User: The target is a ChrR-like cupin domain-containing protein from Gammaproteobacteria.

Target sequence: MRKLKSNVLIKLLLVMVCSSSLAAERDFTIVQLDEFEWDENSTEIQRQNIYSSPDQEGFYVYRVRFPEGGSTMPHSHSMERHVTVIEGTWYAGADASHDMNRATPITPGGFMIHPPGAVHFDGAIDGYVVVEIKGIGPVTTTEVEIER

Starting minibinder: MEELKEELRREAERIAERLREMFREARAAGDPEAMRRVQELYFELFTVARNLGLEISDEMREVAREIGLSFS

Computed backbone of the complex, before any changes:
């Protein structure tokens, strides 16, 4: 009786230790560049979340793929957003014109901060673009009247 | 005034649908220059519609999305 109860307790402790180790291993999130499943033939702007989403309270991280020629219309966000260029040349305009030919080119590894309420537009001209966007949500987005 | 706006809204929707068709044709032809010209024409249509105070329909927003323009 006593030896059997002791052996069961040792086995239960080992299971709890293994369960804890497995749970801790699930705490890491790793996404390699080639694990993003973009539809490369799509003509639409695509989005994939890495962590949470901009509609949720708290920190978020997601990626956006612009097809060649794809762009956002002039808009602003209620919250600050941090943008890193992952692939291609991203063109960013800081007004309501939507003049993609006068937008600032930003190459891979380049970085831009969109202040709250700042009007901007952005996208791709030649070739596709991938950017990563981070911030604190929830974020609301406002369409802005086009200047000229 | 409301009758004219409604007529103009229906015309804008017809033009947007025609632009979607032209975009699909340009894409099937492998003509990225023509695809960009359609995007530019859509942007002009949208700008005129907004300046006239027309409500942008879900159909027009769907066309924008398909041709690579985003309102967000």
């Amino acid at each position: 009786m006593r030896k059997l109860k002791s052996n069961v307790l040792i086995k239960l402790l080992l299971v709890m230790v293994c369960s804890s180790s497995l749970a801790a291993e699930r705490d890491f999130t790793i996404v390699q560049l080639d694990e993003f499943e973009w539809d490369e033939n799509s003509t639409e702007i695509q989005r994939q979340n890495i962590y949470s989403s901009p509609d949720q309270e708290g920190f978020y991280v997601y990626r956006v793929r612009f097809p060649e020629g794809g762009s956002t219309m002039p808009h602003s966000h209620s919250m600050e957003r941090h943008v890193t260029v992952i692939e291609g040349t991203w063109y960013a305009g800081a007004d309501a014109s939507h003049d993609m030919n006068r937008a600032t080119p930003i190459t891979p590894g380049g970085f831009m901060i969109h202040p709250p309420g700042a009007v901007h537009f952005d996208g791709a001209i030649d070739g596709y673009v991938v950017v990563e966007i981070k911030g604190i949500g929830p974020v609301t987005t406002t369409e802005v009247e086009i200047e000229r | 005034m409301e009758e004219l706006k409604e007529e103009l809204r229906r015309e804008a929707e017809r033009i947007a649908e025609r632009l979607r068709e032209m975009f699909r044709e340009a894409r099937a032809a492998g003509d990225p220059e023509a695809m960009r010209r359609v995007q530019e024409l859509y942007f002009e249509l949208f700008t005129v519609a907004r300046n006239l105070g027309l409500e942008i329909s879900d159909e027009m927003r769907e066309v924008a999305r398909e041709i690579g323009l985003s309102f967000s």

Expert: All structures and binding changes discussed here are computed predictions, unconfirmed by measurement.

User: True or false: changing the binder's Ile67 to Thr boosts its affinity for the target.

Expert: False; predicted affinity goes down. Ile67, in helix 3, only grazes target Thr43, yet the threonine variant has no reliable bound pose. So faint a contact does not explain the loss. The starting sequence remains the working design.

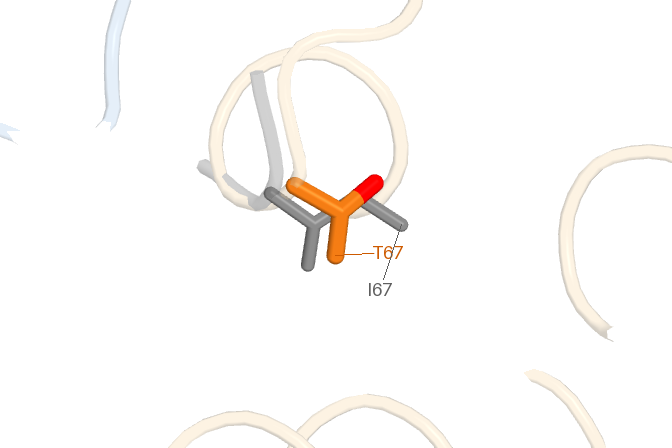
Ile67 to Thr is laid onto the earlier pose, old side chain gray and new orange, with no target residue (blue in other close-ups) near enough to draw. Each close-up shows one of several predicted models, with close polar atoms joined by dashes; some don't hold up in repeat predictions, and the text doesn't count them.

User: Does the Glu66 to Thr variant lose or gain affinity relative to the working design?

Expert: It loses predicted affinity. Glu66, in helix 3, hydrogen bonds through its backbone to target Thr43, and with threonine the binder's placement becomes uncertain. Threonine has the same backbone atoms, but its branched side chain may unsettle the helix that positions them.

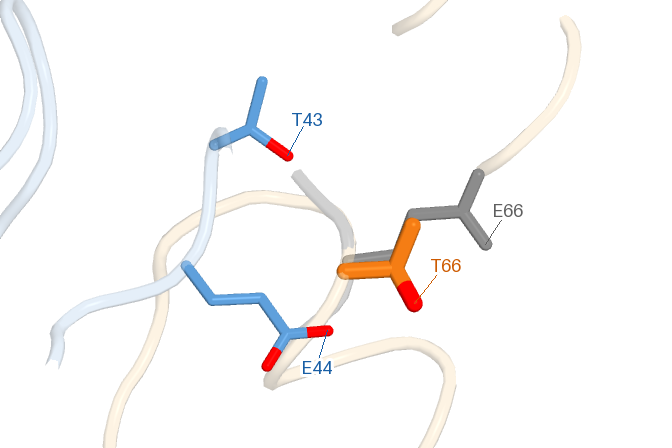
Glu66 to Thr is shown with target Thr43 and Glu44.

User: Label the Phe71 to Arg variant as gain, loss or neutral for binding.

Expert: A predicted loss. Phe71, in the binder's tail loop, rests against target Met73 and Glu143. Arginine could in principle pair with the glutamate, but no dependable complex emerges, suggesting that aromatic packing matters more here.

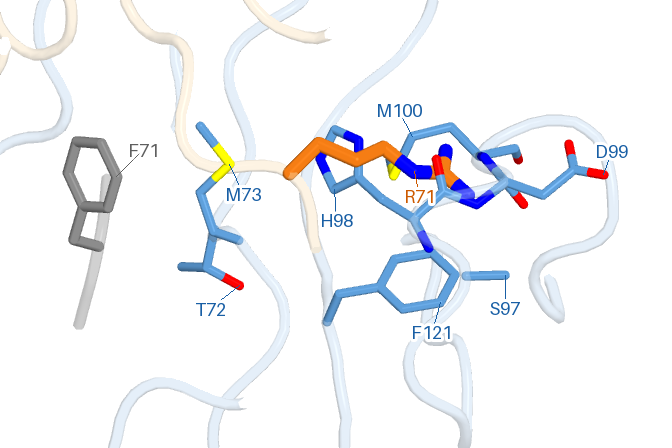
Phe71 to Arg is overlaid on the earlier pose, near target residues including Thr72, Met73 and His98.

User: Does Phe43 to Val improve binding?

Expert: No, it makes predicted binding worse. From helix 2, Phe43 lies against the target's hydrophobic Met73 and Ile146. The valine variant cannot be placed with confidence, perhaps because valine is too short to span that patch.

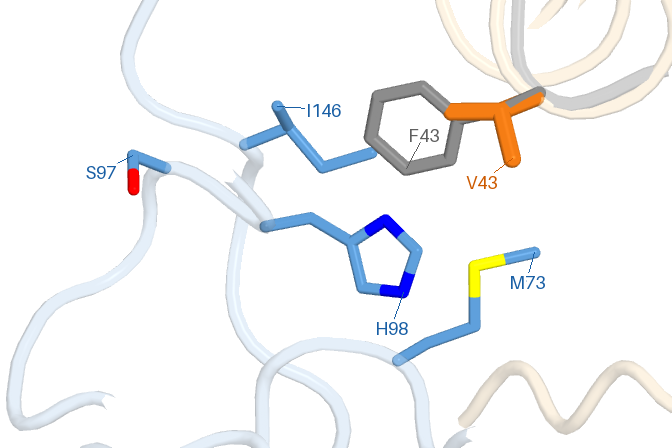
Phe43 to Val is laid onto the earlier pose beside target Met73, Ser97, His98 and Ile146.

User: Would Phe23 to Ile disrupt binding?

Expert: Yes, modelled binding is weaker. Phe23, in helix 1, leans on target Thr43, and isoleucine leaves the bound arrangement unclear. Both side chains are hydrophobic, so the ring's size or flat shape probably matters.

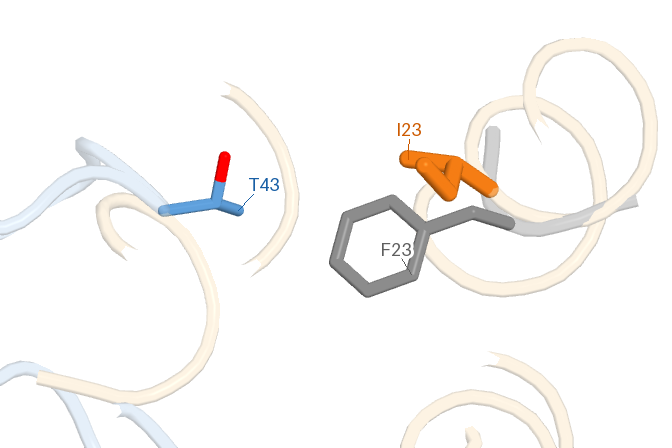
Phe23 to Ile is superimposed on the earlier pose next to target Thr43.

User: Does Arg36 to Met make the binder–target association less stable?

Expert: Yes, the predicted association is less stable. Arg36, in helix 2, merely brushes target Ile125, and methionine gives no trustworthy pose. Losing the positive charge may matter, but that light contact does not account for the result.

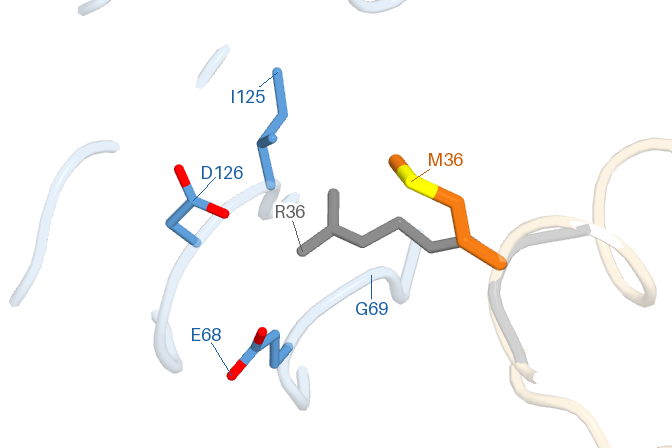
Arg36 to Met is overlaid on the earlier pose with target Glu68, Gly69, Ile125 and Asp126.

User: True or false: Phe43 to Ser would raise affinity.

Expert: False; computed affinity falls. Small, polar serine replaces the ring that covers target Met73 and Ile146, and no clear binding mode remains. Together with valine, this suggests that the position needs a large nonpolar surface.

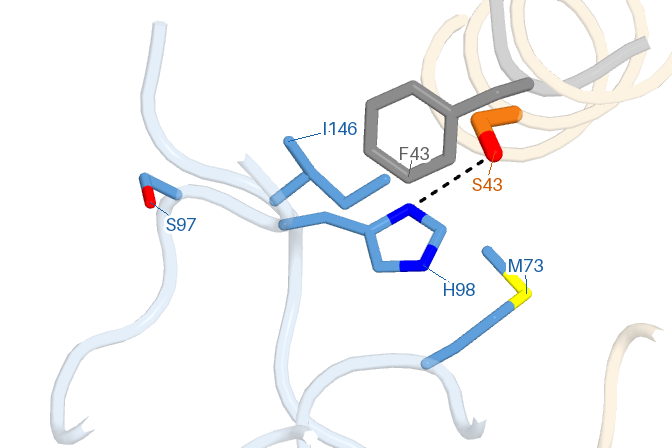
Phe43 to Ser appears with target Met73, Ser97, His98 and Ile146.

User: Tell me whether the Phe23 to Thr variant loses or gains affinity.

Expert: It is predicted to lose affinity, and its pose is uncertain. Like isoleucine, threonine is smaller and branches near the backbone, so it probably cannot reproduce the ring's fit against target Thr43. The working design is still the starting sequence.

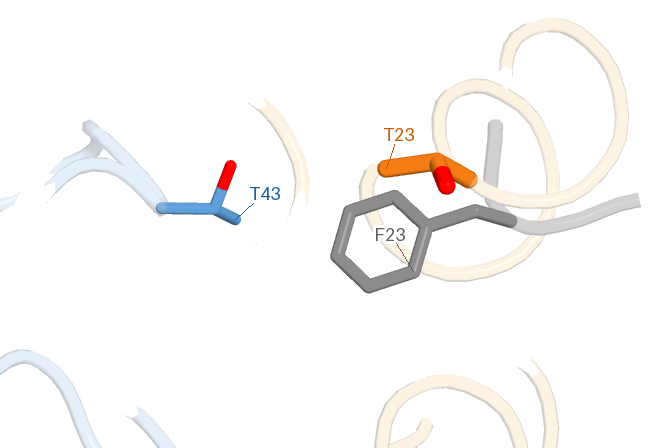
Phe23 to Thr is shown beside target Thr43.

User: Is Phe46 to Tyr a gain, a loss or neutral?

Expert: A large predicted gain. This helix 2 ring stays against target Met73 and now also hydrogen bonds to target Glu143. The added hydroxyl seems well suited to a spot where a hydrophobic patch meets a carboxylate. Elsewhere, binder Phe43, Thr47 and Ser72 gain packing against target Ser97, Ile146 and Thr141, respectively. Tyr46 joins the working design.

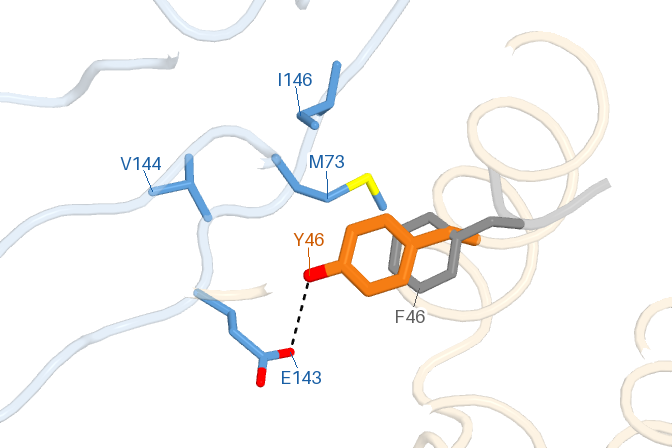
Phe46 to Tyr is shown with target Met73, Glu143, Val144 and Ile146.

User: Does Arg61 to Glu improve binding?

Expert: No, predicted binding worsens. Arg61, in helix 3, forms a salt bridge with target Glu143. The substitution puts a negative charge beside that glutamate, presumably turning attraction into repulsion. Binder Phe43 also loses its contact with target Ser97. Arg61 stays.

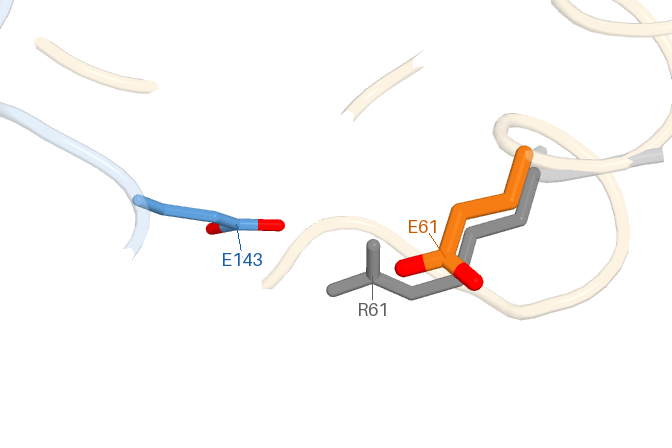
Arg61 to Glu appears next to target Glu143.

User: Would Gln39 to Ser disrupt binding?

Expert: No, predicted binding looks about the same. Gln39, in helix 2, hydrogen bonds to the backbone of target Gly69, whereas serine makes no lasting contact. That bond apparently contributes little overall. With nothing gained, the working design keeps glutamine.

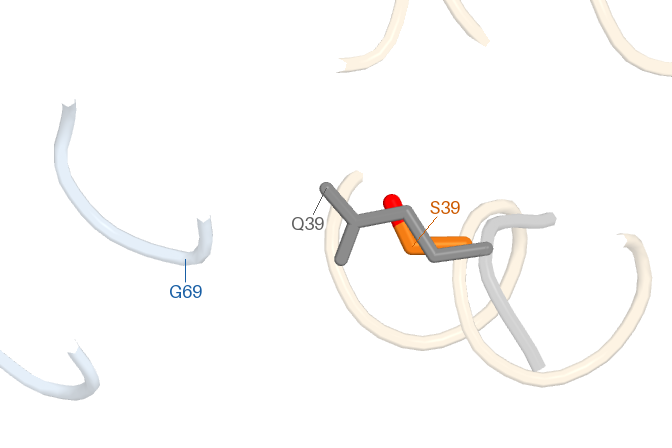
Gln39 to Ser is shown with target Gly69.

User: Does Tyr42 to Ser make the association less stable?

Expert: Yes, far less stable in the prediction. Tyr42, in helix 2, presses against target Met73, and the serine variant has no convincing pose. Removing the ring probably opens a gap in the packing around that methionine.

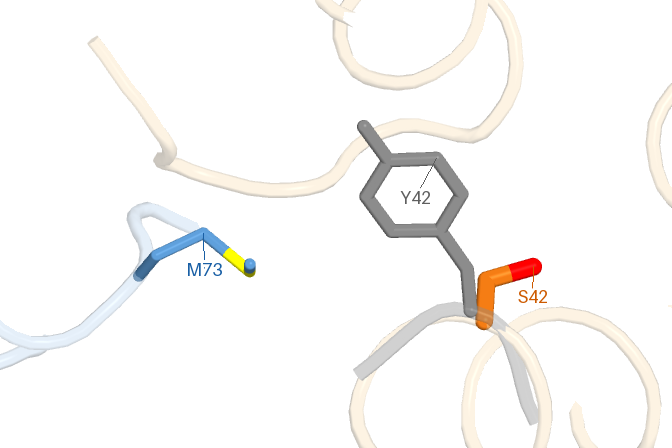
Tyr42 to Ser is laid onto the earlier pose beside target Met73.

User: True or false: Tyr46 to His would boost affinity.

Expert: False; predicted affinity drops sharply. Tyr46 both touches target Met73 and hydrogen bonds to target Glu143, while histidine yields no reliable complex. Its smaller, more polar ring probably packs less well and falls short of the glutamate.

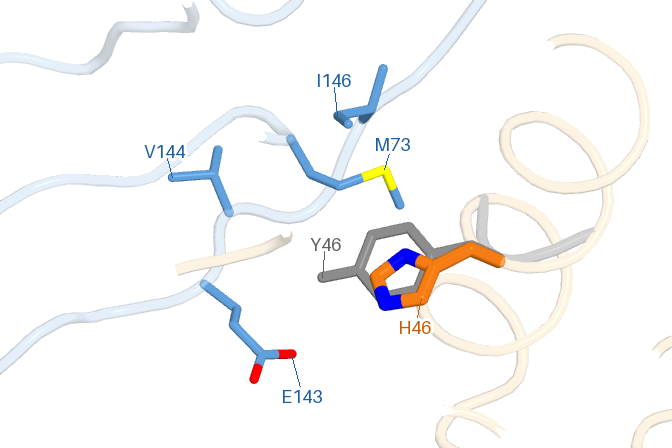
Tyr46 to His is overlaid on the earlier pose with target Met73, Glu143, Val144 and Ile146.

User: Does the Gly68 to Leu variant lose or gain affinity?

Expert: It loses a great deal of predicted affinity. Gly68, in the tail loop, makes backbone-to-backbone hydrogen bonds with target Thr43 and Ser71. With leucine, the binder's position is unresolved. This close approach may need glycine's lack of a side chain, or backbone angles that other residues adopt poorly.

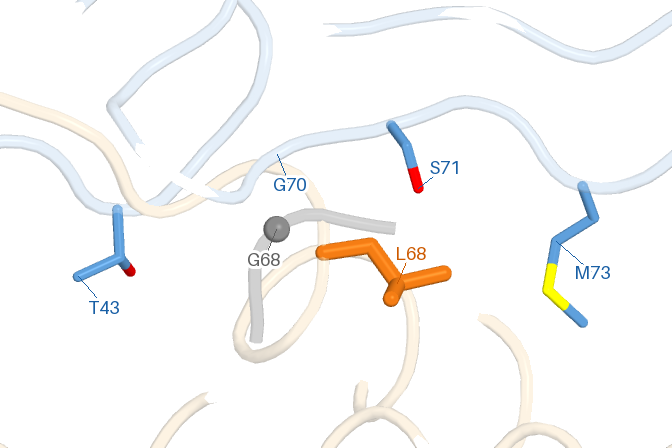
Gly68 to Leu is superimposed on the earlier pose among target Thr43, Gly70, Ser71 and Met73.

User: Label Leu69 to Val as gain, loss or neutral.

Expert: A large predicted loss. Leu69, also in the tail, nestles against target Met73, and the valine variant cannot be placed reliably. Valine is shorter and branches earlier, so it may miss the methionine or crowd the neighbouring backbone.

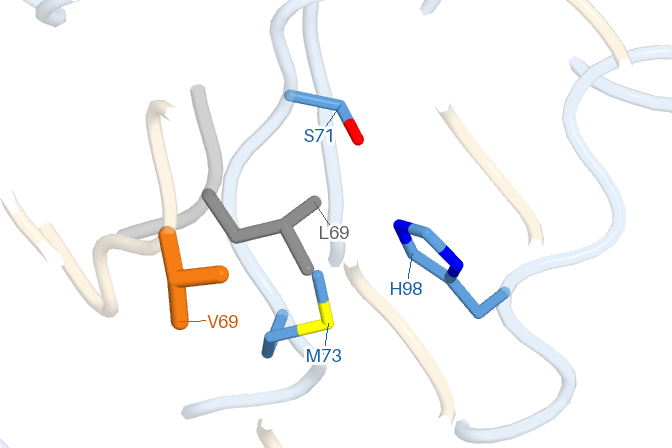
Leu69 to Val appears with target Ser71, Met73 and His98.

User: Does Pro32 to Lys improve binding?

Expert: Yes, predicted binding improves. Pro32, in helix 2, has no consistent contact with the target, whereas lysine lies along target Glu68 and forms a salt bridge with it. Salt bridges also appear between binder Arg36 and target Glu68, and between binder Glu44 and target Arg148. Better charge pairing is the likely benefit. The working design now carries Lys32 and Tyr46.

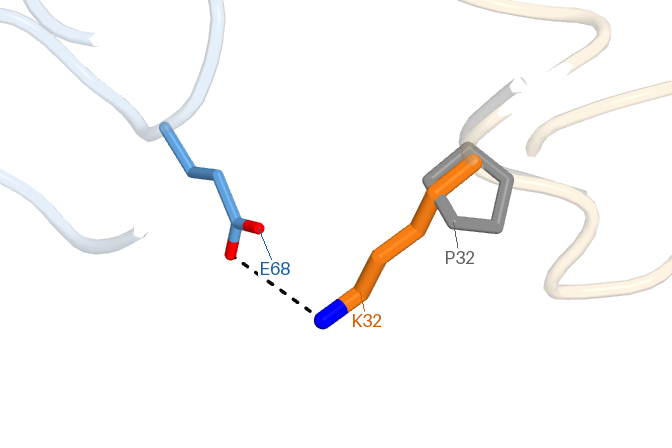
Pro32 to Lys is shown beside target Glu68.

User: Would Gln39 to Tyr disrupt binding?

Expert: Yes, modelled binding is severely disrupted. Glutamine reaches the backbone of target Gly69, but tyrosine leaves no credible pose. Since serine gives up that hydrogen bond at little cost, the likelier problem is a bulky, rigid ring crowding the target's loop.

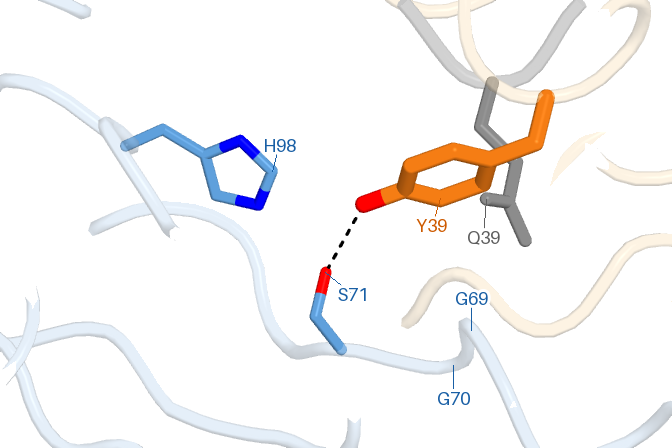
Gln39 to Tyr appears with target Gly69, Gly70, Ser71 and His98.

User: Does Thr47 to Met make the association less stable?

Expert: Yes, the computed association is much less stable. Thr47, in helix 2, sits against target Ile146 and Arg148, and with methionine the complex is poorly defined. The longer side chain may not fit there. Thr47 stays.

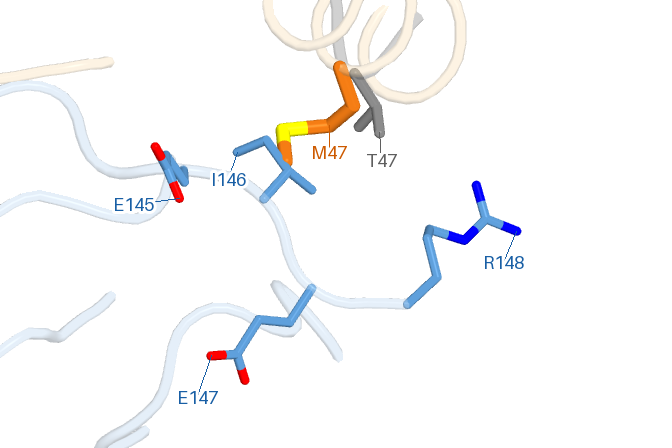
Thr47 to Met is laid onto the earlier pose with target Glu145, Ile146, Glu147 and Arg148.

User: True or false: Gln39 to Arg would boost affinity.

Expert: True, predicted affinity goes up. In place of glutamine's hydrogen bond to target Gly69, arginine packs against that glycine and bonds to the backbone of target Glu68. Its long, flexible chain may follow the loop where tyrosine cannot. Binder Asn51 gains a hydrogen bond to the backbone of target Ile146. The improvement comes even though binder Arg36 loses its salt bridges to target Glu68 and Asp126 and its bond to the backbone of target Ile125. Arg39 is kept.

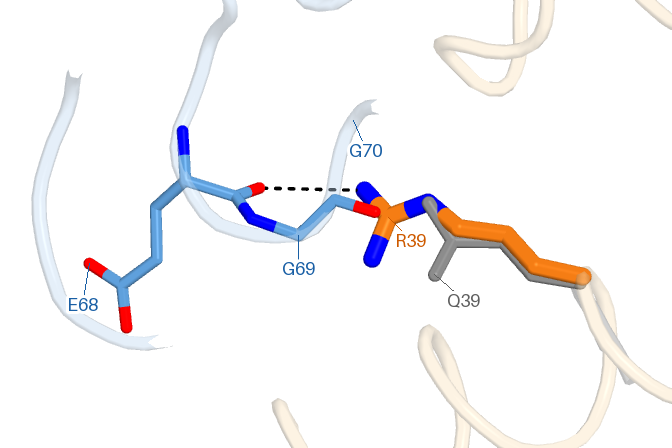
Gln39 to Arg is shown with target Glu68, Gly69 and Gly70.

User: Which design is best overall?

Expert: The one combining Phe46 to Tyr, Pro32 to Lys and Gln39 to Arg. It is predicted to bind far better than the start, with a confidently modelled interface.

Final sequence: MEELKEELRREAERIAERLREMFREARAAGDKEAMRRVRELYFELYTVARNLGLEISDEMREVAREIGLSFS

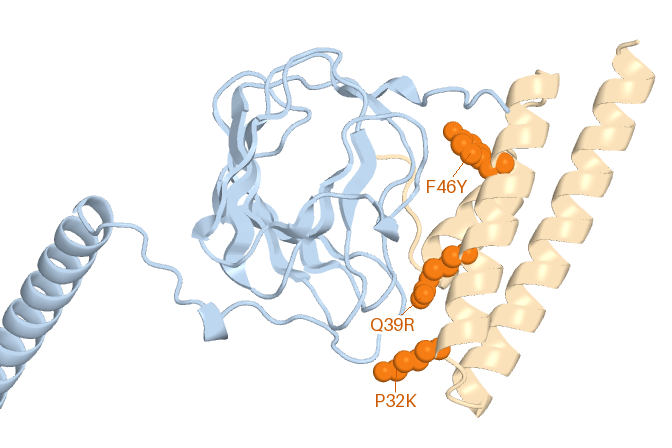
The final complex shows the target in pale blue and the binder in pale orange, with side chains that differ from the start as orange spheres.

User: What does this target want from a binder?

Expert: The predictions favor large hydrophobic and aromatic side chains around target Met73, supplied by binder Tyr42, Phe43, Tyr46, Leu69 and Phe71. Nearby, they favor polar partners for target Glu143: the hydroxyl of binder Tyr46 and the positive charges of binder Arg50 and Arg61, although Arg50 is never varied.

They also favor a closely fitting tail, with binder Gly68 bonding to the backbone of target Thr43 and Ser71, and binder Ser70 to that of target Ser71 and Met73. Around this core, the preferred binder residues are Phe23 and Glu66 by target Thr43, a compact Thr47 by target Ile146, and long, positive side chains at positions 32 and 39 by target Glu68.

On the binder, the predictions argue against shrinking the packing residues or putting a charge at 71, placing an acid at 61, and adding bulk at 47 or 68 or a rigid ring at 39. They also favor keeping Ile67 and Arg36, since a faint contact does not make a residue safe to replace.